Researcher: The target is an HTH hxlR-type domain-containing protein from Bacteroidota.

Target sequence: MKQVVTKRLPAKKSTSSIPLTQCSVIATLKLFATKWKPCILCYLSKKPLRYNELYRIIPNISRKMLSEHLKEMEADAIIMRRVYDKKLQRVEYSLSPKGISLLPLLEQLQNWGLSNIKNVLSIQEMLAVTMVD

Starting binder: SPSPMELWIAVLMEAVFEIAFELAKQAKENGEEEAAEELFEILFDMIENDDSFDDEDYERVQKLRN

Structure prediction before any mutation:
């Protein structure tokens, strides 16, 4: 079928066939489906952090990548950037209420992965194996 | 040896990948081309930004897209 343009011109021939939940799932995945963004959310869930603190704590991230992700996450309103000491130019990043609300969803996604993807261990199981030693 | 955080992220990203892949498959089978294309963009972005995904993951997604 090489009538891609014609097929796309009546574009929504399946019309409202996109399930509402499927559309919201796609929009949700776009918020964090890059490996560094869940990492940033997790560290910020513990306390606000400065740029250089995030850079040091996240292994193997480049400054360019960290800056790009922070900008994207701020634009998506899942983190907030705060200047709170203009004389010392101190800037911190923190989770917004929207960002905080994502944390239970990330946990549920990990739980699903543990149940449905072979040969993976939860962080709790990895910690238990290490501590039993 | 990955840290506990790196393992947590790996499990999460693999779960997200498999969910997005299955949704893309369903969207394509249902003729929902806009949804399928958004999901393929997510999948390819994940592969590009995470060295734990490899050429086999890329070929898997490309085969589904075709």
């Amino acid at each position: 079928m090489k009538q891609v343009v014609t097929k796309r011109l009546p574009a929504k021939k399946s019309t409202s066939s996109i399930p509402l939940t499927q559309c919201s799932v796609i929009a949700t995945l776009k918020l964090f489906a890059t490996k560094w963004k869940p990492c940033i959310l997790c560290y910020l869930s513990k306390k606000p952090l400065r740029y250089n603190e995030l850079y040091r704590i996240i292994p193997n991230i480049s400054r360019k990548m960290l800056s790009e992700h922070l900008k994207e996450m701020e634009a998506d309103a899942i983190i907030m950037r705060r200047v709170y000491d203009k004389k010392l130019q101190r800037v911190e990043y923190s989770l917004s209420p929207k960002g905080i609300s994502l944390l239970p969803l990330l946990e549920q996604l990990q739980n699903w992965g543990l149940s449905n993807i072979k040969n993976v261990l939860s962080i709790q199981e990895m910690l238990a194996v290490t501590m039993v030693d | 040896s990955p840290s506990p955080m790196e393992l947590w992220i790996a499990v999460l990203m693999e779960a997200v990948f498999e969910i997005a892949f299955e949704l893309a498959k369903q969207a394509k089978e249902n003729g929902e081309e806009e949804a399928a294309e958004e999901l393929f963009e997510i999948l390819f972005d994940m592969i590009e930004n995470d060295d734990s995904f490899d050429d086999e993951d890329y070929e898997r997604v490309q085969k589904l897209r075709n």

Modeller: All structures here are computer-generated, and the effects on binding are predicted from them, not measured.

Researcher: With the starting binder as the baseline, what does E18R/A35R/E38Y do?

Modeller: Computed binding goes down sharply. In the baseline, binder Glu18 rests on target Ile117, Ala35 on target Ile18, and Glu38 forms a salt bridge with target Lys30. The mutant cannot be placed reliably and is dropped. Losing that charge pair or crowding Ile18 could contribute.

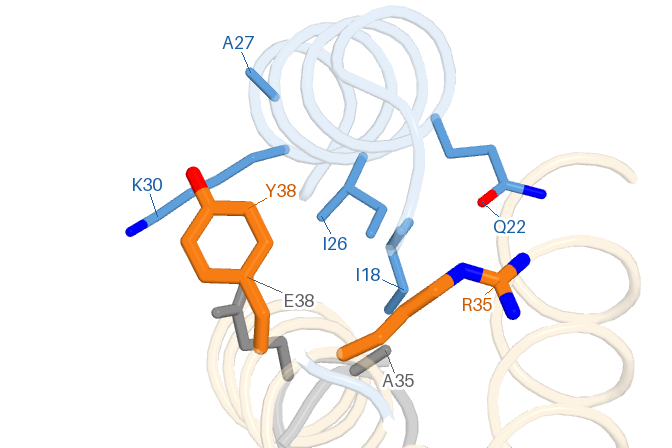
Binder mutations E38Y/A35R near target Ile18, Ile26 and Lys30, with old side chains gray, new ones orange and target residues blue. Dashes in these pictures mark polar contacts in a single prediction; the description keeps to bonds found in a majority of the models.

Researcher: What about A20V, in the first helix?

Modeller: It is predicted to be very harmful. Binder Ala20 only grazes target Leu29, yet valine leaves no dependable binding arrangement. Its branched side chain may not fit, or may suit the helix less well.

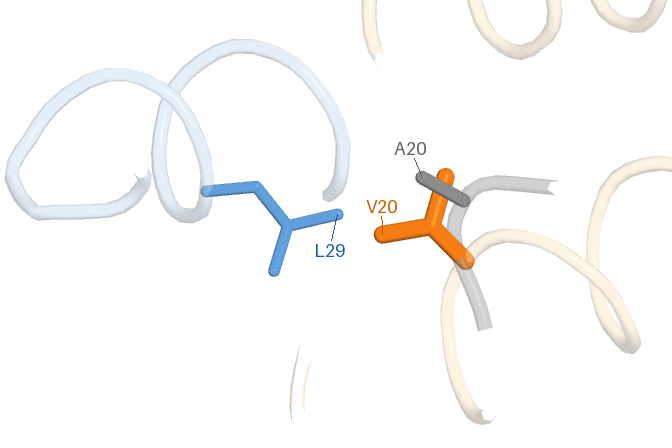
Binder mutation A20V beside target Leu29.

Researcher: How does M13E/L23F/E32A/A35P fare?

Modeller: Computed binding goes far down, and the mutant's placement is uncertain. Binder Met13 had lain against target Thr34, Lys35 and Pro38, Leu23 against target Gln22, and Glu32 and Ala35 against target Ile18. Glutamate may be costly to bury, and proline could disrupt the second helix.

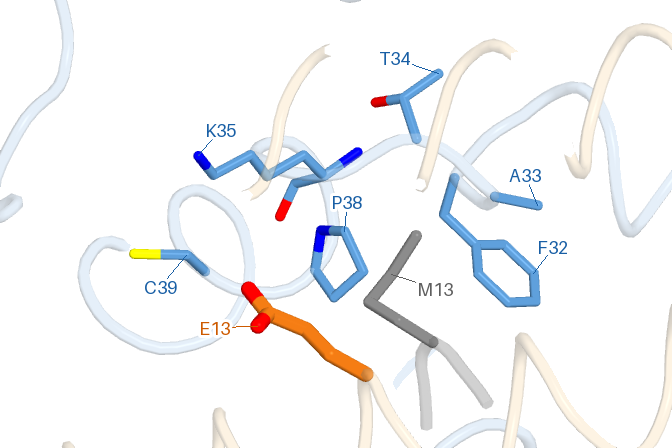
Binder mutation M13E near target Thr34, Lys35 and Pro38.

Researcher: And E14R?

Modeller: This mutation is predicted to be helpful and enters the baseline. Arginine leans on target Ile117, as glutamate did. Binder Val11 gains contact with target Gly113, and the hydrogen bond to target Gln110 passes from binder Trp8 to the backbone of binder Leu12. The helix may settle better, though position 14's own contacts do not explain the gain.

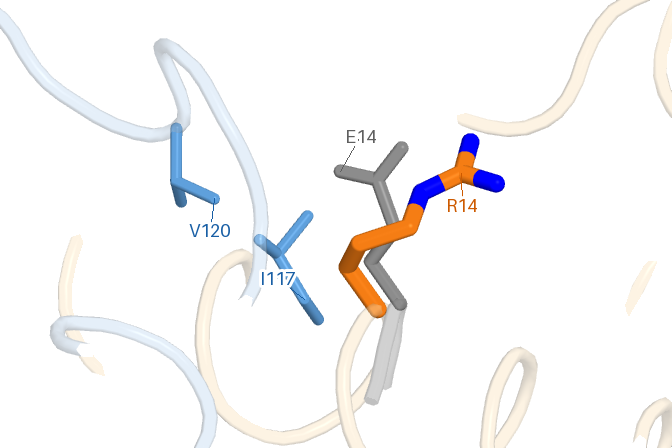
Binder mutation E14R with target Ile117 and Val120.

Researcher: What happens with M13H?

Modeller: Computed binding goes down steeply, with no credible complex, so binder Met13 stays. Its flexible, nonpolar chain fits along target Thr34, Lys35 and Pro38, which a rigid, more polar ring probably cannot do.

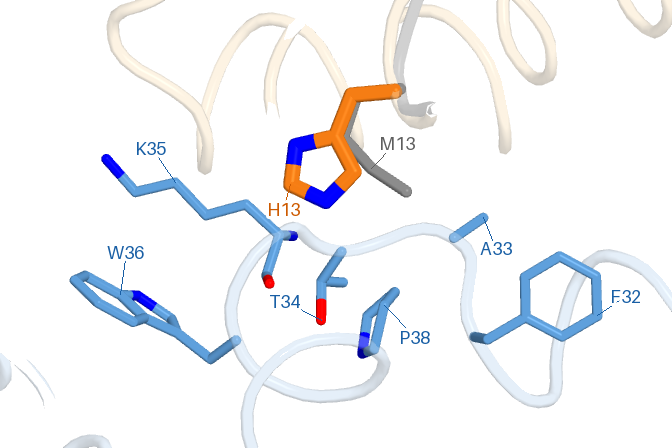
Binder mutation M13H overlaid on the earlier pose, near target Thr34, Lys35 and Pro38.

Researcher: What is the prediction for V16M/I19V/I42F?

Modeller: The set is predicted to be very harmful, with no reliable fit. Binder Val16, Ile19 and Ile42 had met target Phe32, Trp112 and Lys30, respectively. All the replacements remain hydrophobic, which suggests that size and shape matter at one or more of these sites.

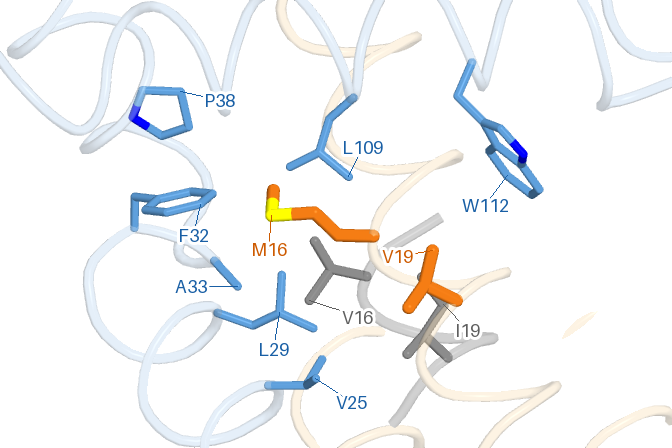
Binder mutations V16M/I19V near target Phe32 and Trp112.

Researcher: And for P4I/I9M/V16D/I42W?

Modeller: Computed binding goes down heavily, and the docking is unresolved. Binder Pro4 had touched target Ala128 and Val132, and Ile9 target Lys35, Pro38 and Cys39. Aspartate beside target Phe32 is a plausible culprit, since burying charge is costly, but tryptophan might also crowd target Lys30.

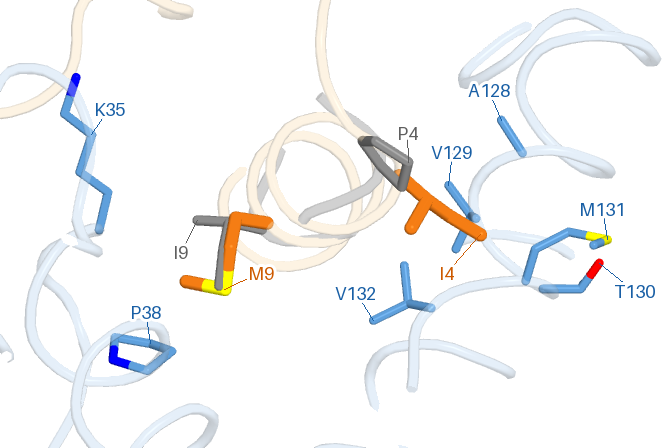
Binder mutations P4I/I9M overlaid on the earlier pose, near target Lys35, Pro38, Ala128 and Val132.

Researcher: What does E38Y do alone?

Modeller: It is predicted to be strongly harmful, leaving no trustworthy pose. Binder Glu38 lies against target Ile26 and pairs with target Lys30. Tyrosine is bulkier and uncharged, so the missing salt bridge is a likely cause. The baseline keeps glutamate.

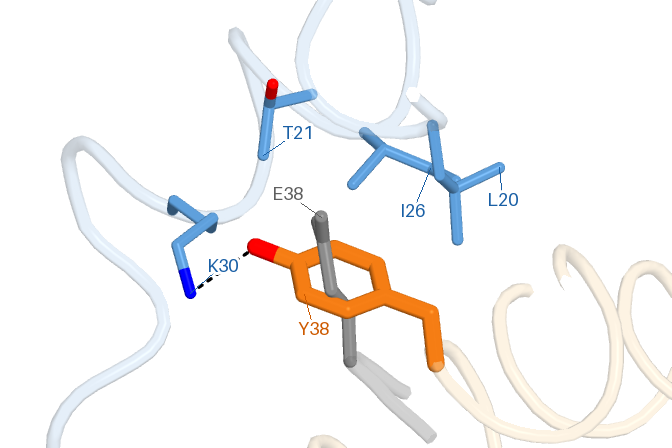
Binder mutation E38Y beside target Ile26 and Lys30.

Researcher: How about W8F/L12I/E34D?

Modeller: Computed binding goes up, and all three join the baseline. Binder Trp8 had touched target Leu106, Gln110 and Val129; the smaller Phe8 meets target Cys42 and Gln110. Binder Ile12 keeps leucine's contacts with target Leu106 and Leu109, loses Pro38, and rests against Gln110 without the backbone hydrogen bond. Position 34 has no consistent partner either way. Elsewhere, binder Arg14 reaches target Val120, while binder Met13 and Asp50 lose packing against target Pro38 and Lys35, respectively. The helix may fit this largely nonpolar patch better, but no single mutation can take the credit.

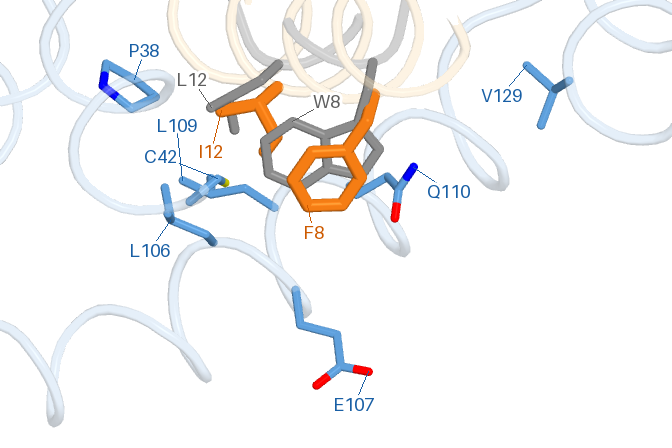
Binder mutations W8F/L12I among target Cys42, Leu106, Leu109 and Gln110.

Researcher: What comes of F8Q/I9L/M46Y?

Modeller: This mutant is predicted to be very harmful and is set aside. Binder Gln8 keeps target Gln110 but loses Cys42, Leu9 keeps target Pro38 and Cys39 but loses Lys35, and Met13 leaves target Thr34. Binder Tyr46 retains target Ala33, adding Phe32 and a hydrogen bond to the Leu29 backbone. Those gains may not offset replacing the aromatic ring at position 8 with a polar group.

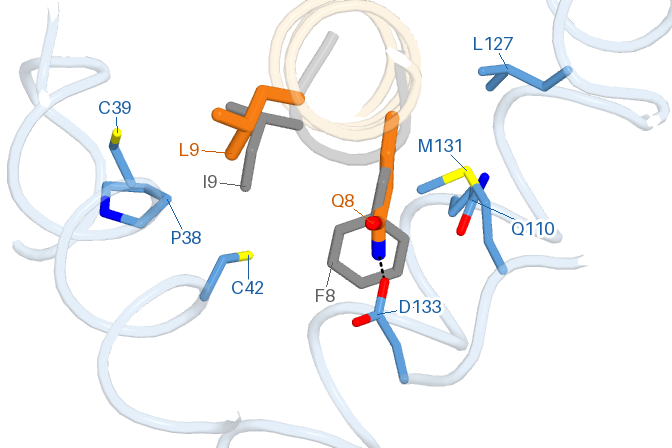
Binder mutations I9L/F8Q near target Pro38, Cys39, Cys42 and Gln110.

Researcher: And D50L, in the loop after the second helix?

Modeller: Computed binding goes down sharply, without a convincing pose. Binder Asp50 only brushes target Lys35 in this baseline, so contacts hardly explain the loss. Aspartate may supply a favorable charge or support the loop's shape.

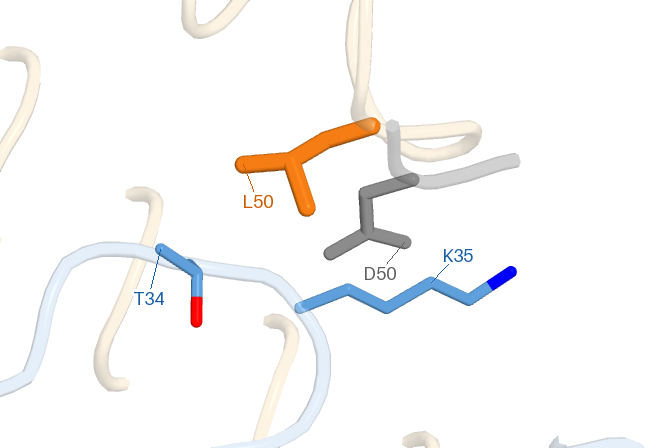
Binder mutation D50L near target Thr34 and Lys35.

Researcher: What does the reversion F8W do?

Modeller: It is predicted to be strongly harmful, so Phe8 stays. Binder Trp8 keeps target Cys42 and Gln110, adding Pro38, Leu106 and a hydrogen bond to Gln110. Binder Met5 and Leu23 also gain target Cys39 and Val25. However, binder Pro4, Ile9 and Ile12 lose target Val132, Pro38 and Leu109, respectively. The larger ring may gain its contacts at its neighbors' expense.

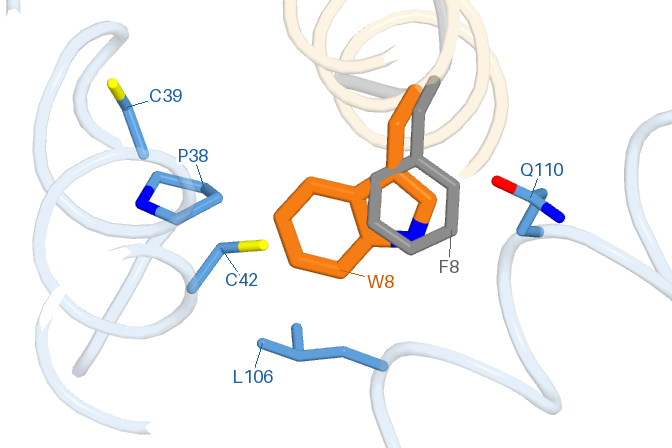
Binder mutation F8W among target Pro38, Cys42, Leu106 and Gln110.

Researcher: What about F8W/M13V/A35R/E38M?

Modeller: Computed binding goes far down, with no dependable placement. Besides repeating the ring enlargement, this shortens binder Met13 beside target Thr34 and Lys35, enlarges Ala35 near target Ile26, and removes Glu38's charge opposite target Lys30. Any of these could contribute.

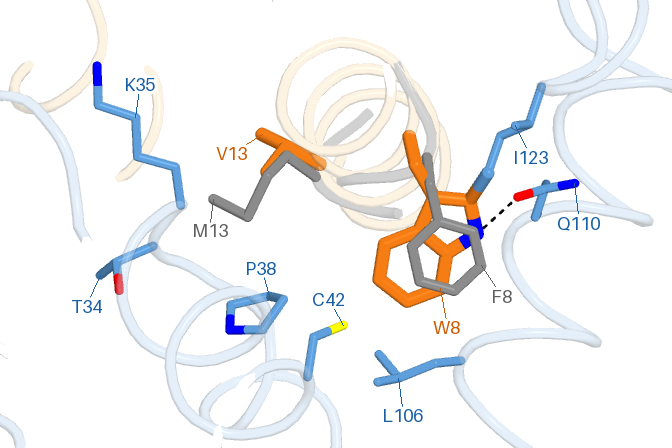
Binder mutations F8W/M13V near target Thr34, Lys35, Cys42 and Gln110.

Researcher: And F8W/I9L/L39Y/E59Q?

Modeller: Together they are predicted to be helpful, and this mutant becomes the baseline. Binder Trp8 adds target Pro38, Cys39, Leu106 and Val129 to phenylalanine's contacts and hydrogen-bonds to Gln110. Binder Leu9 keeps isoleucine's partners and adds target Trp36. Binder Tyr39 retains target Ile26, reaches Leu29 and hydrogen-bonds to Gln22, which a leucine side chain cannot do. Position 59, in the third helix, still has no regular partner.

The binder also shifts. Its Pro4 gains target Ala128, Met5 gains target Cys39, and Glu6 hydrogen-bonds to target Asn60, while its Val11, Met13 and Glu18 lose target Gln110, Thr34 and Ile117, respectively. Since F8W alone lowers computed binding, the accompanying mutations may accommodate the ring or outweigh its cost.

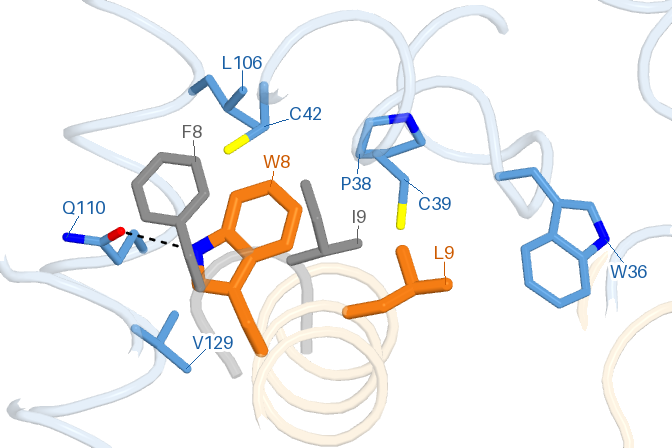
Binder mutations F8W/I9L among target Trp36, Pro38, Cys39, Gln110 and Val129.

Researcher: How does D50L fare on this baseline?

Modeller: Again it is predicted to be very harmful, with no reliable complex. Binder Asp50 now forms a salt bridge with target Lys35, which leucine cannot replace. That strengthens the case for a negative charge here.

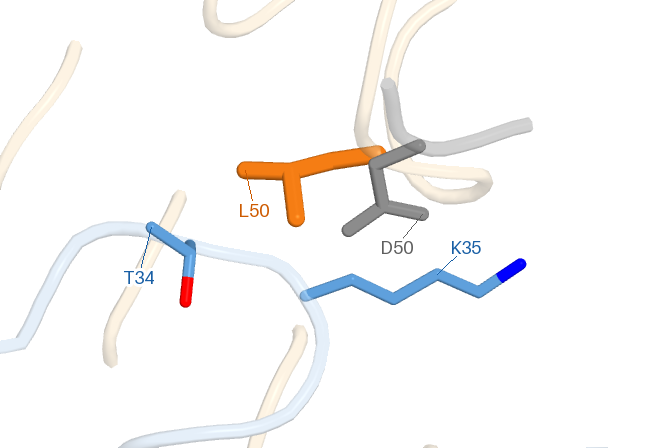
Binder mutation D50L beside target Thr34 and Lys35.

Researcher: What does E6D/L7N/E29D/D50S do?

Modeller: Computed binding goes down steeply, and the pose becomes uncertain. Shortening binder Glu6 may put target Pro59 and Asn60 out of reach. Asparagine is a polar substitute for binder Leu7 against target Leu121 and Glu125, and serine cannot form a salt bridge with target Lys35. Binder Glu29 had no lasting target contact.

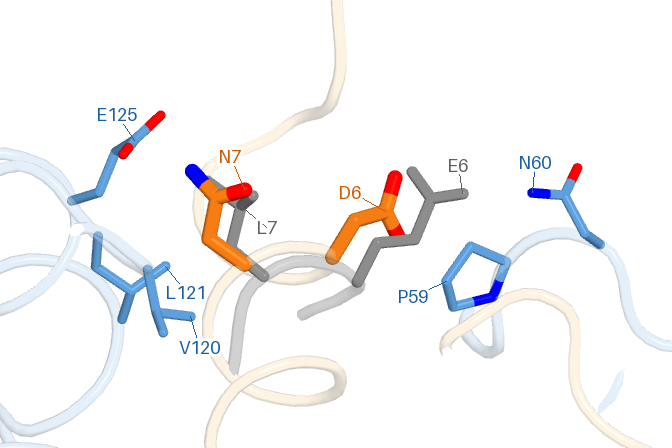
Binder mutations L7N/E6D overlaid on the earlier pose, near target Pro59, Asn60, Leu121 and Glu125.

Researcher: How about E6R/R14G/E33D/D51E?

Modeller: The combination is predicted to be strongly harmful and cannot be docked convincingly. Arginine may disturb binder Glu6's hydrogen bond to target Asn60, while glycine removes the side chain touching target Ile117 and may loosen the helix. Binder Glu33 and Asp51 had only skimmed target Thr15 and Lys35.

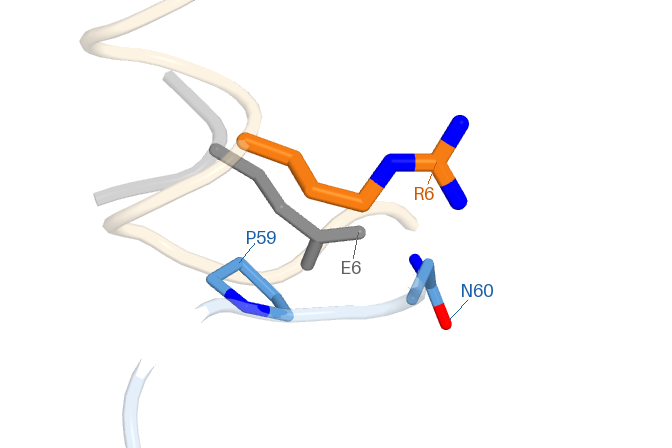
Binder mutation E6R overlaid on the earlier pose, beside target Pro59 and Asn60.

Researcher: And V11F/I12L/D50N?

Modeller: Computed binding goes down heavily, with no clear pose. Binder Val11 sits against target Gly113, Leu114 and Leu121, where phenylalanine may be too large. Asparagine removes the charge facing target Lys35. Leucine reshapes the contact with target Pro38, Leu106, Leu109 and Gln110, although earlier baselines accommodate it.

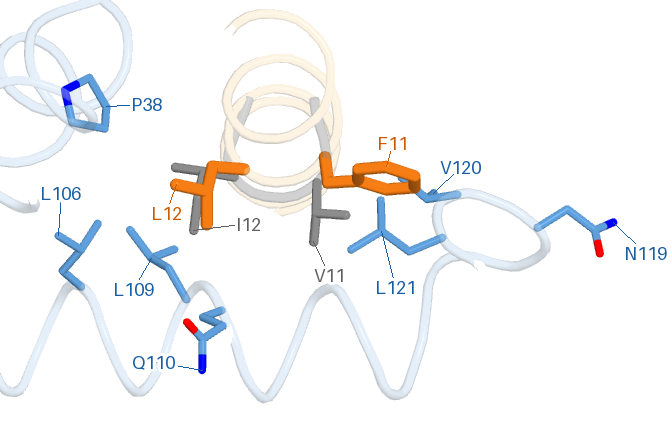
Binder mutations V11F/I12L overlaid on the earlier pose, near target Leu106, Leu109, Gln110 and Leu121.

Researcher: What happens with L7A/V16I/E33T/D50N?

Modeller: It is predicted to be very harmful, so the baseline stands. Binder Ala7 loses leucine's hold on target Leu121 and Glu125, and Asn50 touches target Lys35 without a salt bridge. Binder Ile16 keeps target Phe32, Ala33 and Leu109, while position 33 loses a faint contact with target Thr15. Binder Met13 gains target Pro38, but binder Pro4, Trp8 and Val11 lose target Ala128, Val129 and Leu121, respectively. Looser packing and the missing charge pair are both plausible causes.

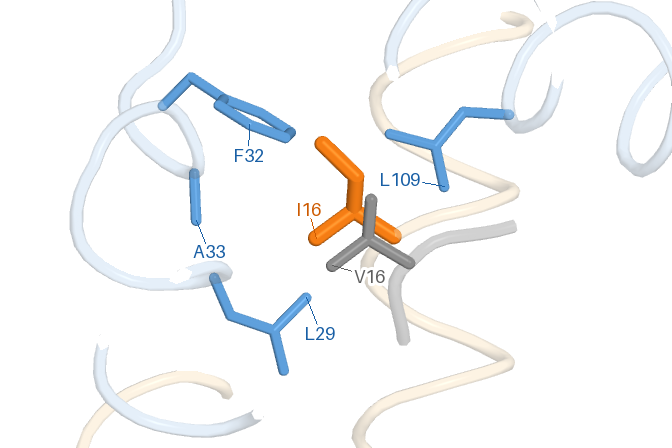
Binder mutation V16I among target Leu29, Phe32, Ala33 and Leu109.

Researcher: Which design is best overall?

Modeller: The baseline carrying I9L/L12I/E14R/E34D/L39Y/E59Q, with Trp8 restored. Its computed binding is far above the starting binder's, and its interface is predicted with confidence.

Final sequence: SPSPMELWLAVIMRAVFEIAFELAKQAKENGEEDAAEEYFEILFDMIENDDSFDDEDYQRVQKLRN

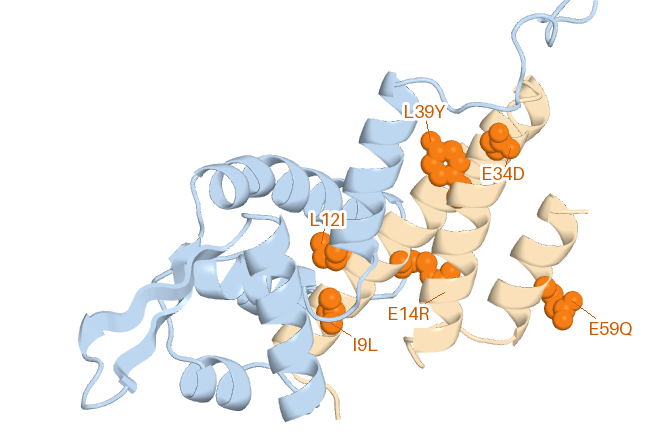
The final complex, with the target pale blue, the binder pale orange and side chains that differ from the start as orange spheres.

Researcher: What does this target want from a binder?

Modeller: The predictions favor a hydrophobic face on the binder's first helix: Leu7, an aromatic ring at 8, aliphatic residues at 9 and 12, compact Val11 and Val16, and flexible Met13. These cover the target around Phe32, Pro38, Leu106, Leu109 and Leu121. Whether phenylalanine or tryptophan suits position 8 appears to depend on the surrounding sequence. Arginine is favored over glutamate at 14.

Beyond that helix, they favor acidic binder Glu38 and Asp50 opposite target Lys30 and Lys35. Binder Tyr39 fits beside target Gln22, although its benefit is never isolated.

They argue against removing those acids, making the hydrophobic face polar, enlarging binder Ala20, or adding bulk that costs neighboring residues their contacts.